# Designing a minibinder against a Bacillus DinB family protein

The target is a DinB family protein from Bacillus: MKDRKELLAAQFAACTNVPNWFVPLEQAVKGLNAEQAAWNDVPGANSIWSIVYHLTFWNERYLVRFNGNTPTDQVENNDVTFDVSNVDITEENWNTAVNRLMSSLLDWQDAILQADDAKLDSPVIDGEKGEWWDTIANIAIHTSYHIGQIVDIRKRQGSWNQQ

The starting binder is: MTKEEYNKLSEEELKKLVYEIVEVIIEHNGGKYKLSVPEIEEITKRVMKRVKEEGTLDQELVDETIEEFLK

Here is the predicted structure of the unmutated complex.
């Protein structure tokens, strides 16, 4: 039987670049340009770019905590984690956003594989009942949830033509 | 963390620690709480007061403080 860290790392790989029951992020964003990524279906809807930013925010925030440090940014509310209004819509900025999210997912895989059972069984933070093994699983689930939204947005905008 | 460990922290260090604990608990509740930064800061103050009085910081104390704040 494979141990928990191998199982958790495999879930992140499925979200990142290893095809499984659903397309990983790498494939989900493949071929998008910056304008397609910034596209909003209706006012107030999330763009693919806003979803990529949101995933990067939470993945990196919890990776900082997993590595024993404290995130420096305050979170006013979840809605601001989707806010990309201050980012210029350019191919360079879009490519940077995708690469940053991909790197966060790869960094998570490395961190998980280096963890021992004591770390995985430890609380996310002192005083909380939540343990790292369960939180890591939910980060993977959260990532896969949003990959589904990305694919759906691409279908709605006409940019989903998988080969 | 024990009361003795908390007492070693400066007021500012304790505030940062408690704020992060409150944040994590809110983040883990899947949108159950919709709290602004000023509200989280007020909850943090209340938790800090209770920790100084009761000597322990655990999830029950934080949950009770959030629920009381929301009433």
């Amino acid at each position: 039987m494979k141990d928990r860290k191998e199982l958790l790392a495999a879930q992140f790989a499925a979200c990142t670049n290893v095809p499984n029951w659903f397309v990983p992020l790498e494939q989900a964003v493949k071929g998008l340009n910056a304008e397609q990524a910034a596209w909003n279906d209706v006012p107030g809807a999330n763009s693919i770019w806003s979803i990529v930013y949101h995933l990067t925010f939470w993945n990196e925030r919890y990776l900082v905590r997993f590595n024993g440090n404290t995130p420096t940014d305050q979170v006013e509310n979840n809605d601001v984690t989707f806010d990309v209004s201050n980012v210029d819509i350019t191919e360079e900025n879009w490519n940077t956003a995708v690469n940053r999210l991909m790197s966060s997912l790869l960094d998570w895989q490395d961190a998980i594989l280096q963890a021992d059972d004591a770390k995985l069984d430890s609380p996310v933070i002192d005083g909380e009942k939540g343990e790292w093994w369960d939180t890591i699983a939910n980060i993977a689930i959260h990532t896969s949830y949003h990959i589904g939204q990305i694919v759906d947005i691409r279908k709605r905008q006409g940019s989903w033509n998988q080969q | 963390m024990t009361k003795e460990e908390y007492n070693k922290l400066s007021e500012e260090e304790l505030k940062k620690l408690v704020y992060e604990i409150v944040e994590v608990i809110i983040e883990h509740n899947g949108g159950k709480y919709k709290l602004s930064v000023p509200e989280i800061e007020e909850i943090t103050k209340r938790v800090m007061k209770r920790v100084k009085e009761e000597g322990t910081l655990d999830q029950e104390l934080v949950d009770e403080t959030i629920e009381e704040f929301l009433k």

All structures and binding effects here are computed rather than measured, and may be mistaken.

## Helix 2 and the target's arginines

Problem: Binder Glu20 meets target Arg65, Thr70 and Ile125, while Leu57 grazes target Gly127. Binder Glu27 forms salt bridges with target Arg61 and Arg65, rests against Trp58 and hydrogen-bonds to Tyr62. What does Glu20→Tyr + Glu27→Arg + Leu57→Lys do?

Solution: It is predicted to weaken binding, and no reliable placement emerges. Lost salt bridges and repulsion between arginines may contribute.

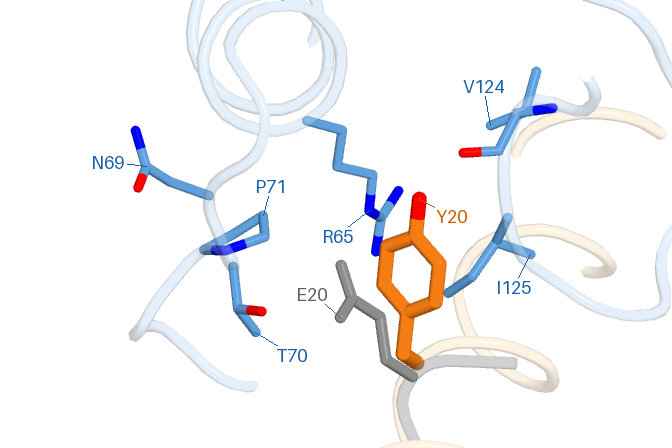
Glu20→Tyr near target Arg65, Thr70 and Ile125, with the old side chain gray, the new one orange and target residues blue. In every panel, a dashed line is a polar contact in that particular model; the text follows the consensus of the predictions, so the two can differ.

Problem: Binder Glu27 pairs with the target's arginines, while Glu41 and Leu57 brush target Gln74 and Gly127, respectively. How does Glu27→Asp + Glu41→Gln + Leu57→Ile fare?

Solution: Predicted affinity is lower, and the pose is uncertain. Aspartate keeps the charge but may lack the reach, though this round does not isolate it.

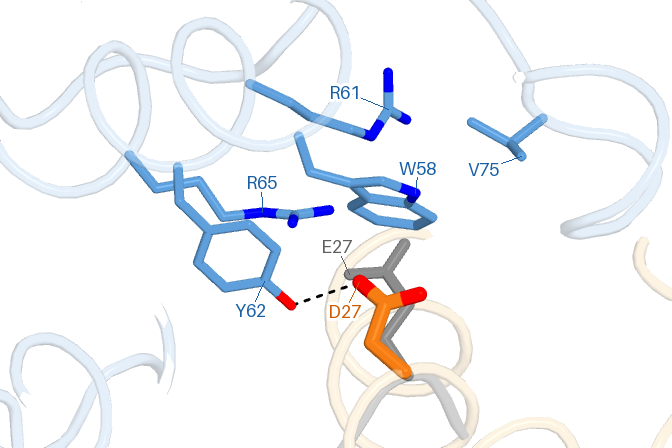
Glu27→Asp beside target Arg61, Tyr62 and Arg65.

Problem: Binder Glu27 also lies against the rings of target Trp58 and Tyr62. What happens with Glu27→Phe alone?

Solution: The variant is predicted to bind far worse, with no dependable pose. A ring apparently cannot replace the carboxylate's salt bridges and hydrogen bond.

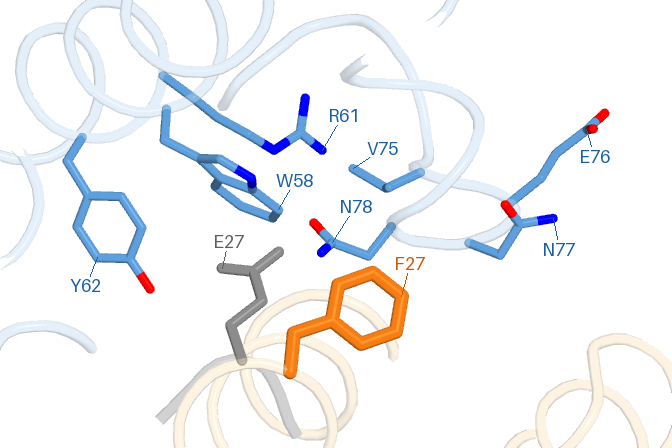
Glu27→Phe beside target Trp58, Arg61 and Tyr62.

Problem: Binder Tyr6 skims target Asp126, and Glu20 bonds with target Arg65 and Thr70. What follows from Tyr6→Arg + Glu20→Met?

Solution: The calculation strongly disfavors the pair and leaves its contacts unresolved. Methionine cannot reproduce glutamate's polar bonds, but either substitution could be responsible.

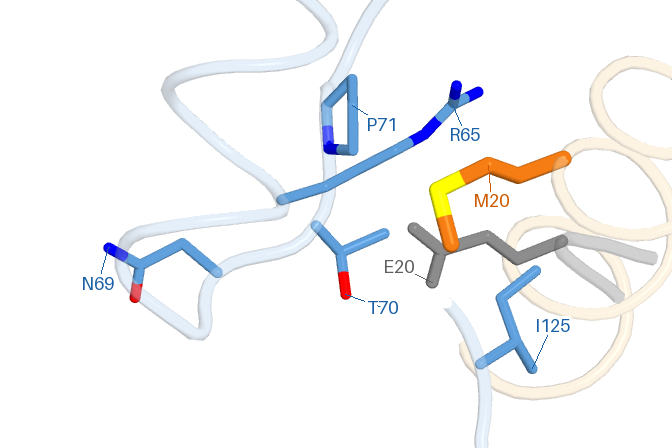
Glu20→Met near target Arg65, Thr70 and Ile125.

## The target's Ile125 loop and aromatic patch

Problem: Binder Ile21, in helix 2, rests on target Ile125. Does Ile21→Leu matter?

Solution: It is predicted to strengthen binding, and this variant becomes the parent, the design that new substitutions build on. Leu21 contacts target Ile125, Gly127 and Glu128. Binder Leu17 also reaches target Ile125, while binder His28 loses its packing against target Val124 and Glu128. Leucine's different branching probably fits this loop better.

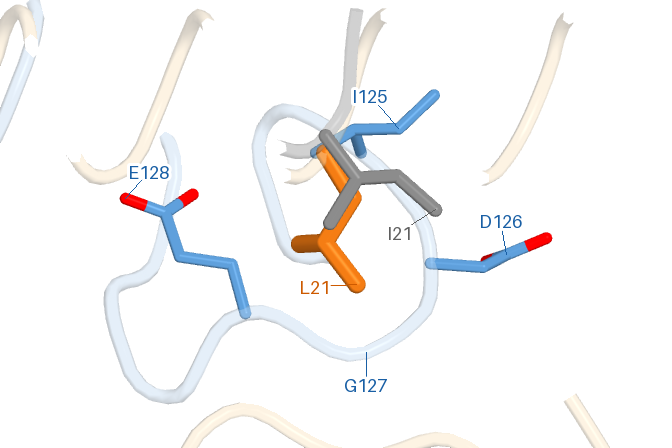
Ile21→Leu against target Ile125, Gly127 and Glu128.

Problem: Binder Pro38, in helix 3, grazes target Glu76, and Glu60, in helix 4, forms a salt bridge with target Lys129. What about Pro38→Met + Glu60→Tyr?

Solution: Predicted affinity is much lower, with no trustworthy placement. Removing the charge pair or the rigid proline could explain this.

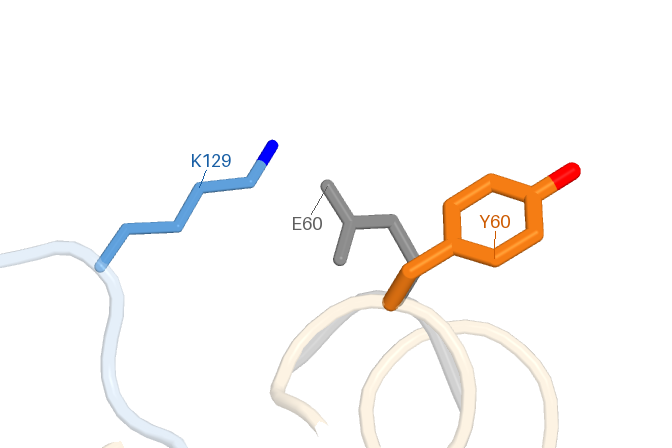
Glu60→Tyr beside target Lys129.

Problem: Binder Tyr19, in helix 2, hydrogen-bonds to target Gln74, and Glu27 bridges target Arg61 and Arg65. How does Tyr19→Trp + Glu27→Ala compare with the parent?

Solution: It is far inferior by the score, and its pose is unsettled. Losing the hydroxyl and the carboxylate plausibly removes polar anchors.

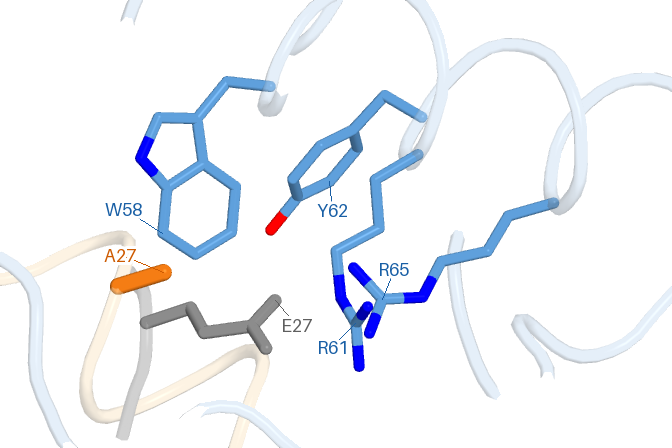
Glu27→Ala facing target Trp58, Arg61, Tyr62 and Arg65.

Problem: Late in helix 2, binder His28 hydrogen-bonds to target Tyr62 and Glu128, while binder Gly30 has no lasting contact. What does His28→Lys + Gly30→Ile bring?

Solution: The design is predicted to bind better, and both substitutions carry forward. Lys28 forms a salt bridge with target Glu128 and a hydrogen bond with target Thr135, and Ile30 leans on target Trp58 and Asn78. The charge pair, the added nonpolar surface or both may account for the gain.

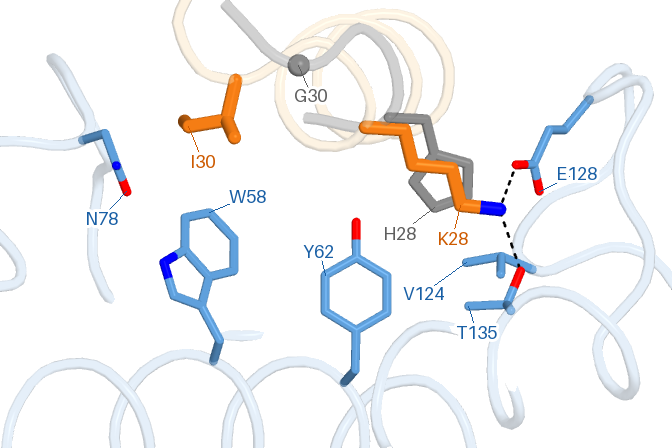
His28→Lys + Gly30→Ile among target Trp58, Asn78, Glu128 and Thr135.

## Helix 2 and the target's Glu76 loop

Problem: Binder Met1 brushes target Asp126, Val24 nestles against target Arg65, Val124 and Ile125, and Ile30 meets target Trp58 and Asn78. What is the effect of Met1→Asn + Val24→Thr + Ile30→Tyr?

Solution: It is predicted to weaken binding greatly, leaving no clear pose. A hydroxyl at position 24 may suit its nonpolar neighbors poorly, or tyrosine may crowd position 30.

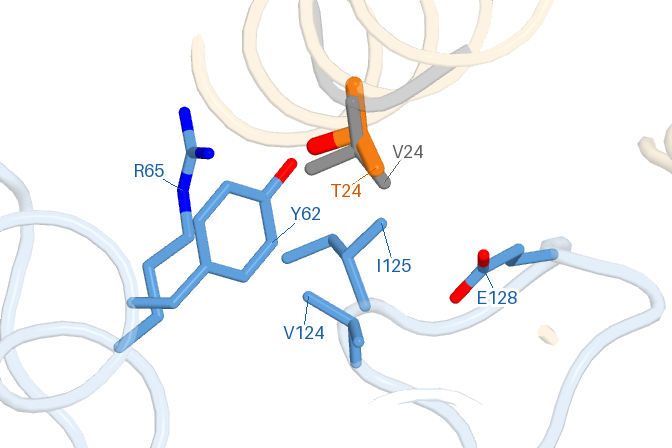
Val24→Thr near target Arg65, Val124 and Ile125.

Problem: Binder Glu23 pairs with target Arg61 and Arg65, binder Gly31 has no regular partner, and Leu35, in a binder loop, grazes target Glu76. How does Glu23→Gln + Gly31→Asp + Leu35→Phe fare?

Solution: Predicted affinity is higher, and all three join the parent. Gln23 only skims the target's arginines and residues 73–75, while Asp31 and Phe35 brush target Asn78 and Glu76, respectively. Binder Ile30 gains target Asn77, but some contacts with target Gln74 and Glu128 disappear. These changes do not readily explain the gain.

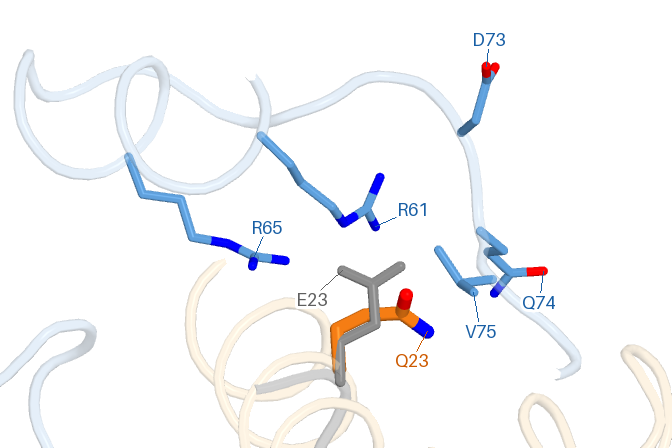
Glu23→Gln near target Arg61, Arg65 and Gln74.

Problem: Binder Val24 sits against target Arg65, Val124 and Ile125, Glu27 holds both target arginines, and Phe35 skims target Glu76. What comes of Val24→Ala + Glu27→Thr + Phe35→Tyr?

Solution: The set is heavily disfavored by the calculation and cannot be placed reliably. The smaller side chains at 24 and 27 probably sacrifice packing and charge pairing.

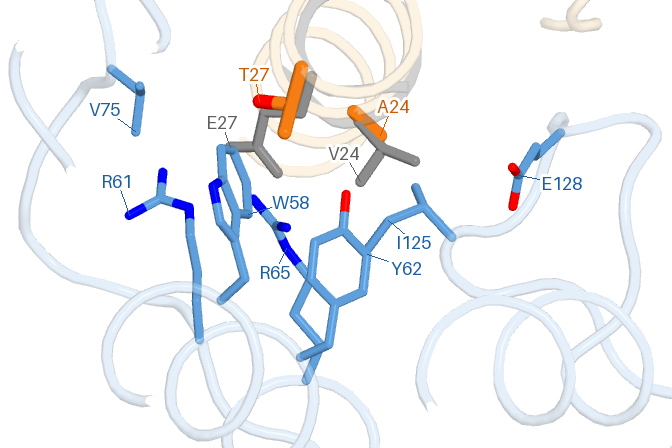
Val24→Ala + Glu27→Thr facing target Arg61, Arg65 and Ile125.

Problem: Besides its polar bonds, binder Glu27 lies along target Trp58 and Arg61. What does Glu27→Leu do by itself?

Solution: Predicted affinity is far lower, and the contacts are uncertain. As with phenylalanine, nonpolar bulk seems no substitute for a well-placed negative charge.

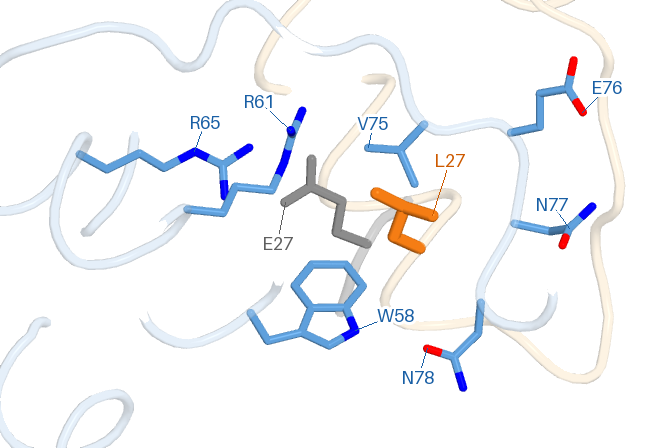
Glu27→Leu beside target Trp58, Arg61 and Arg65.

## Around target Asp126 and Gly127

Problem: Binder Glu20 hydrogen-bonds to target Thr70 and touches target Ile125, while Leu21 covers target Ile125, Gly127 and Glu128. What about Glu20→Ser + Leu21→Phe?

Solution: This variant is predicted to bind worse. Phe21 keeps leucine's partners, and some contacts with target Gln74 and Glu128 return, but Ser20 hardly reaches the target. The lost hydrogen bond or the ring's bulk may be the cost.

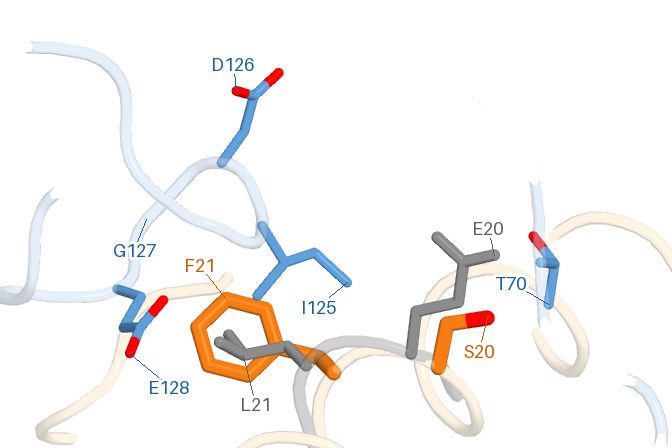
Glu20→Ser + Leu21→Phe near target Thr70, Ile125 and Glu128.

Problem: Binder Leu57, in a loop, lightly contacts target Gly127. Does Leu57→Tyr make a difference?

Solution: Predicted affinity is essentially unchanged, so the parent stays. Tyr57 lies against target Asp126 and Gly127 and hydrogen-bonds to the former's backbone. These contacts may merely repay the cost of displacing water.

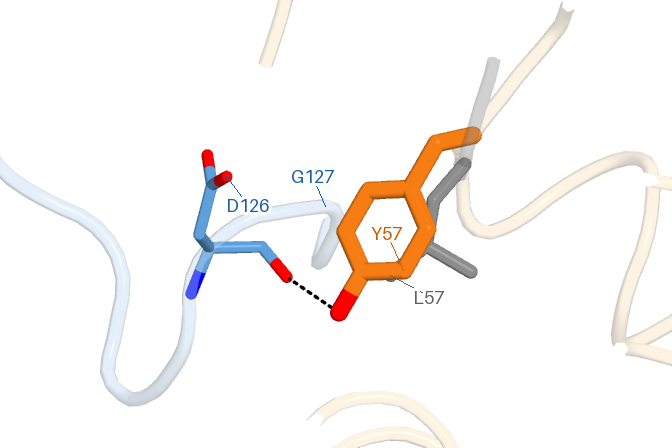
Leu57→Tyr beside target Asp126 and Gly127.

Problem: Binder Leu21 covers the target's Ile125 loop, and Phe35 grazes target Glu76. Binder Gln59, in helix 4, hydrogen-bonds to the backbone of target Gly127 and Lys129. How does Leu21→Gln + Phe35→His + Gln59→Glu compare?

Solution: It is much inferior by the score. Gln21 retains target Ile125 and bonds to the target's Asp126 backbone, and His35 brushes target Asn77. Glu59 loses the backbone bonds and sits near target Glu128, while binder Lys28 loses its bond to target Thr135. Like-charge repulsion and reduced packing are plausible causes.

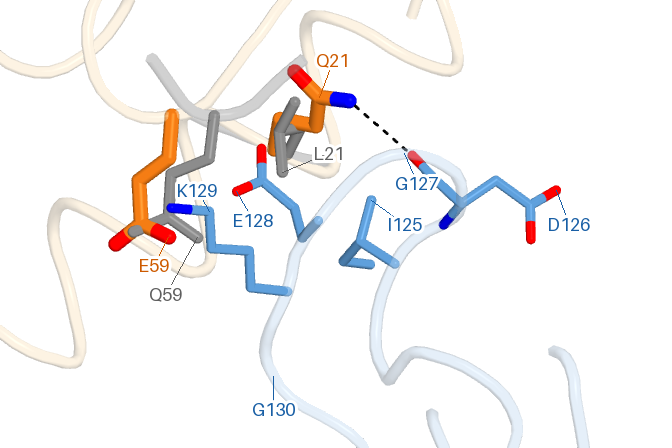
Leu21→Gln + Gln59→Glu along target Ile125, Asp126, Glu128 and Lys129.

Problem: Binder Glu20 bonds to target Thr70, and Gln59 to target Gly127 and Lys129. What results from Glu20→Gln + Gln59→Tyr?

Solution: The pair is predicted to weaken binding. Gln20 preserves glutamate's contacts, whereas Tyr59 keeps the main-chain bond to target Gly127 but loses the hydrogen bond to target Lys129. That loss may matter, as may the missing charge at position 20.

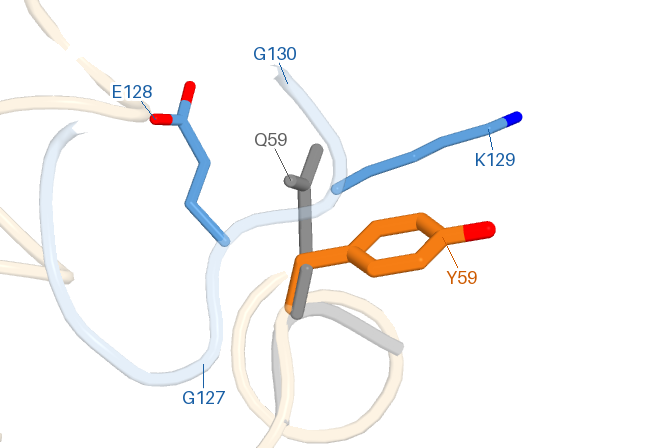
Gln59→Tyr near target Gly127, Glu128 and Lys129.

## The whole interface

The best design carries Ile21→Leu + Glu23→Gln + His28→Lys + Gly30→Ile + Gly31→Asp + Leu35→Phe. It is predicted to bind far better than the start, with a confidently modelled interface.

Its sequence is: MTKEEYNKLSEEELKKLVYELVQVIIEKNIDKYKFSVPEIEEITKRVMKRVKEEGTLDQELVDETIEEFLK

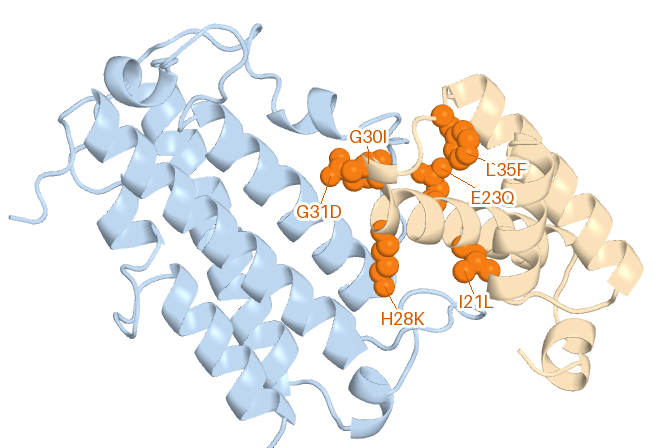
The final complex, with the target pale blue, the binder pale orange and side chains that differ from the start as orange spheres.

The predictions favor an interface carried by binder helix 2, with glutamate at 27 facing target Arg61, Arg65 and Tyr62. Every round replacing it is disfavored, including the lone phenylalanine and leucine substitutions. They also favor medium-sized nonpolar side chains against target Ile125: leucine at 21 and, less certainly, valine at 24.

Binder Lys28, near target Glu128, and Ile30, near target Asn78, are favored as a pair. Binder Gln23, Asp31 and Phe35 are favored as a group, so the salt bridges at position 23 appear dispensable. Binder Glu20 and Gln59 seem worth keeping for their hydrogen bonds, although neither is tested alone.

The calculations argue against removing or shortening the acid at 27 and, more tentatively, against polar residues at 21 or 24 and a negative charge at 59. Extra contacts alone, as at position 57, need not raise predicted affinity.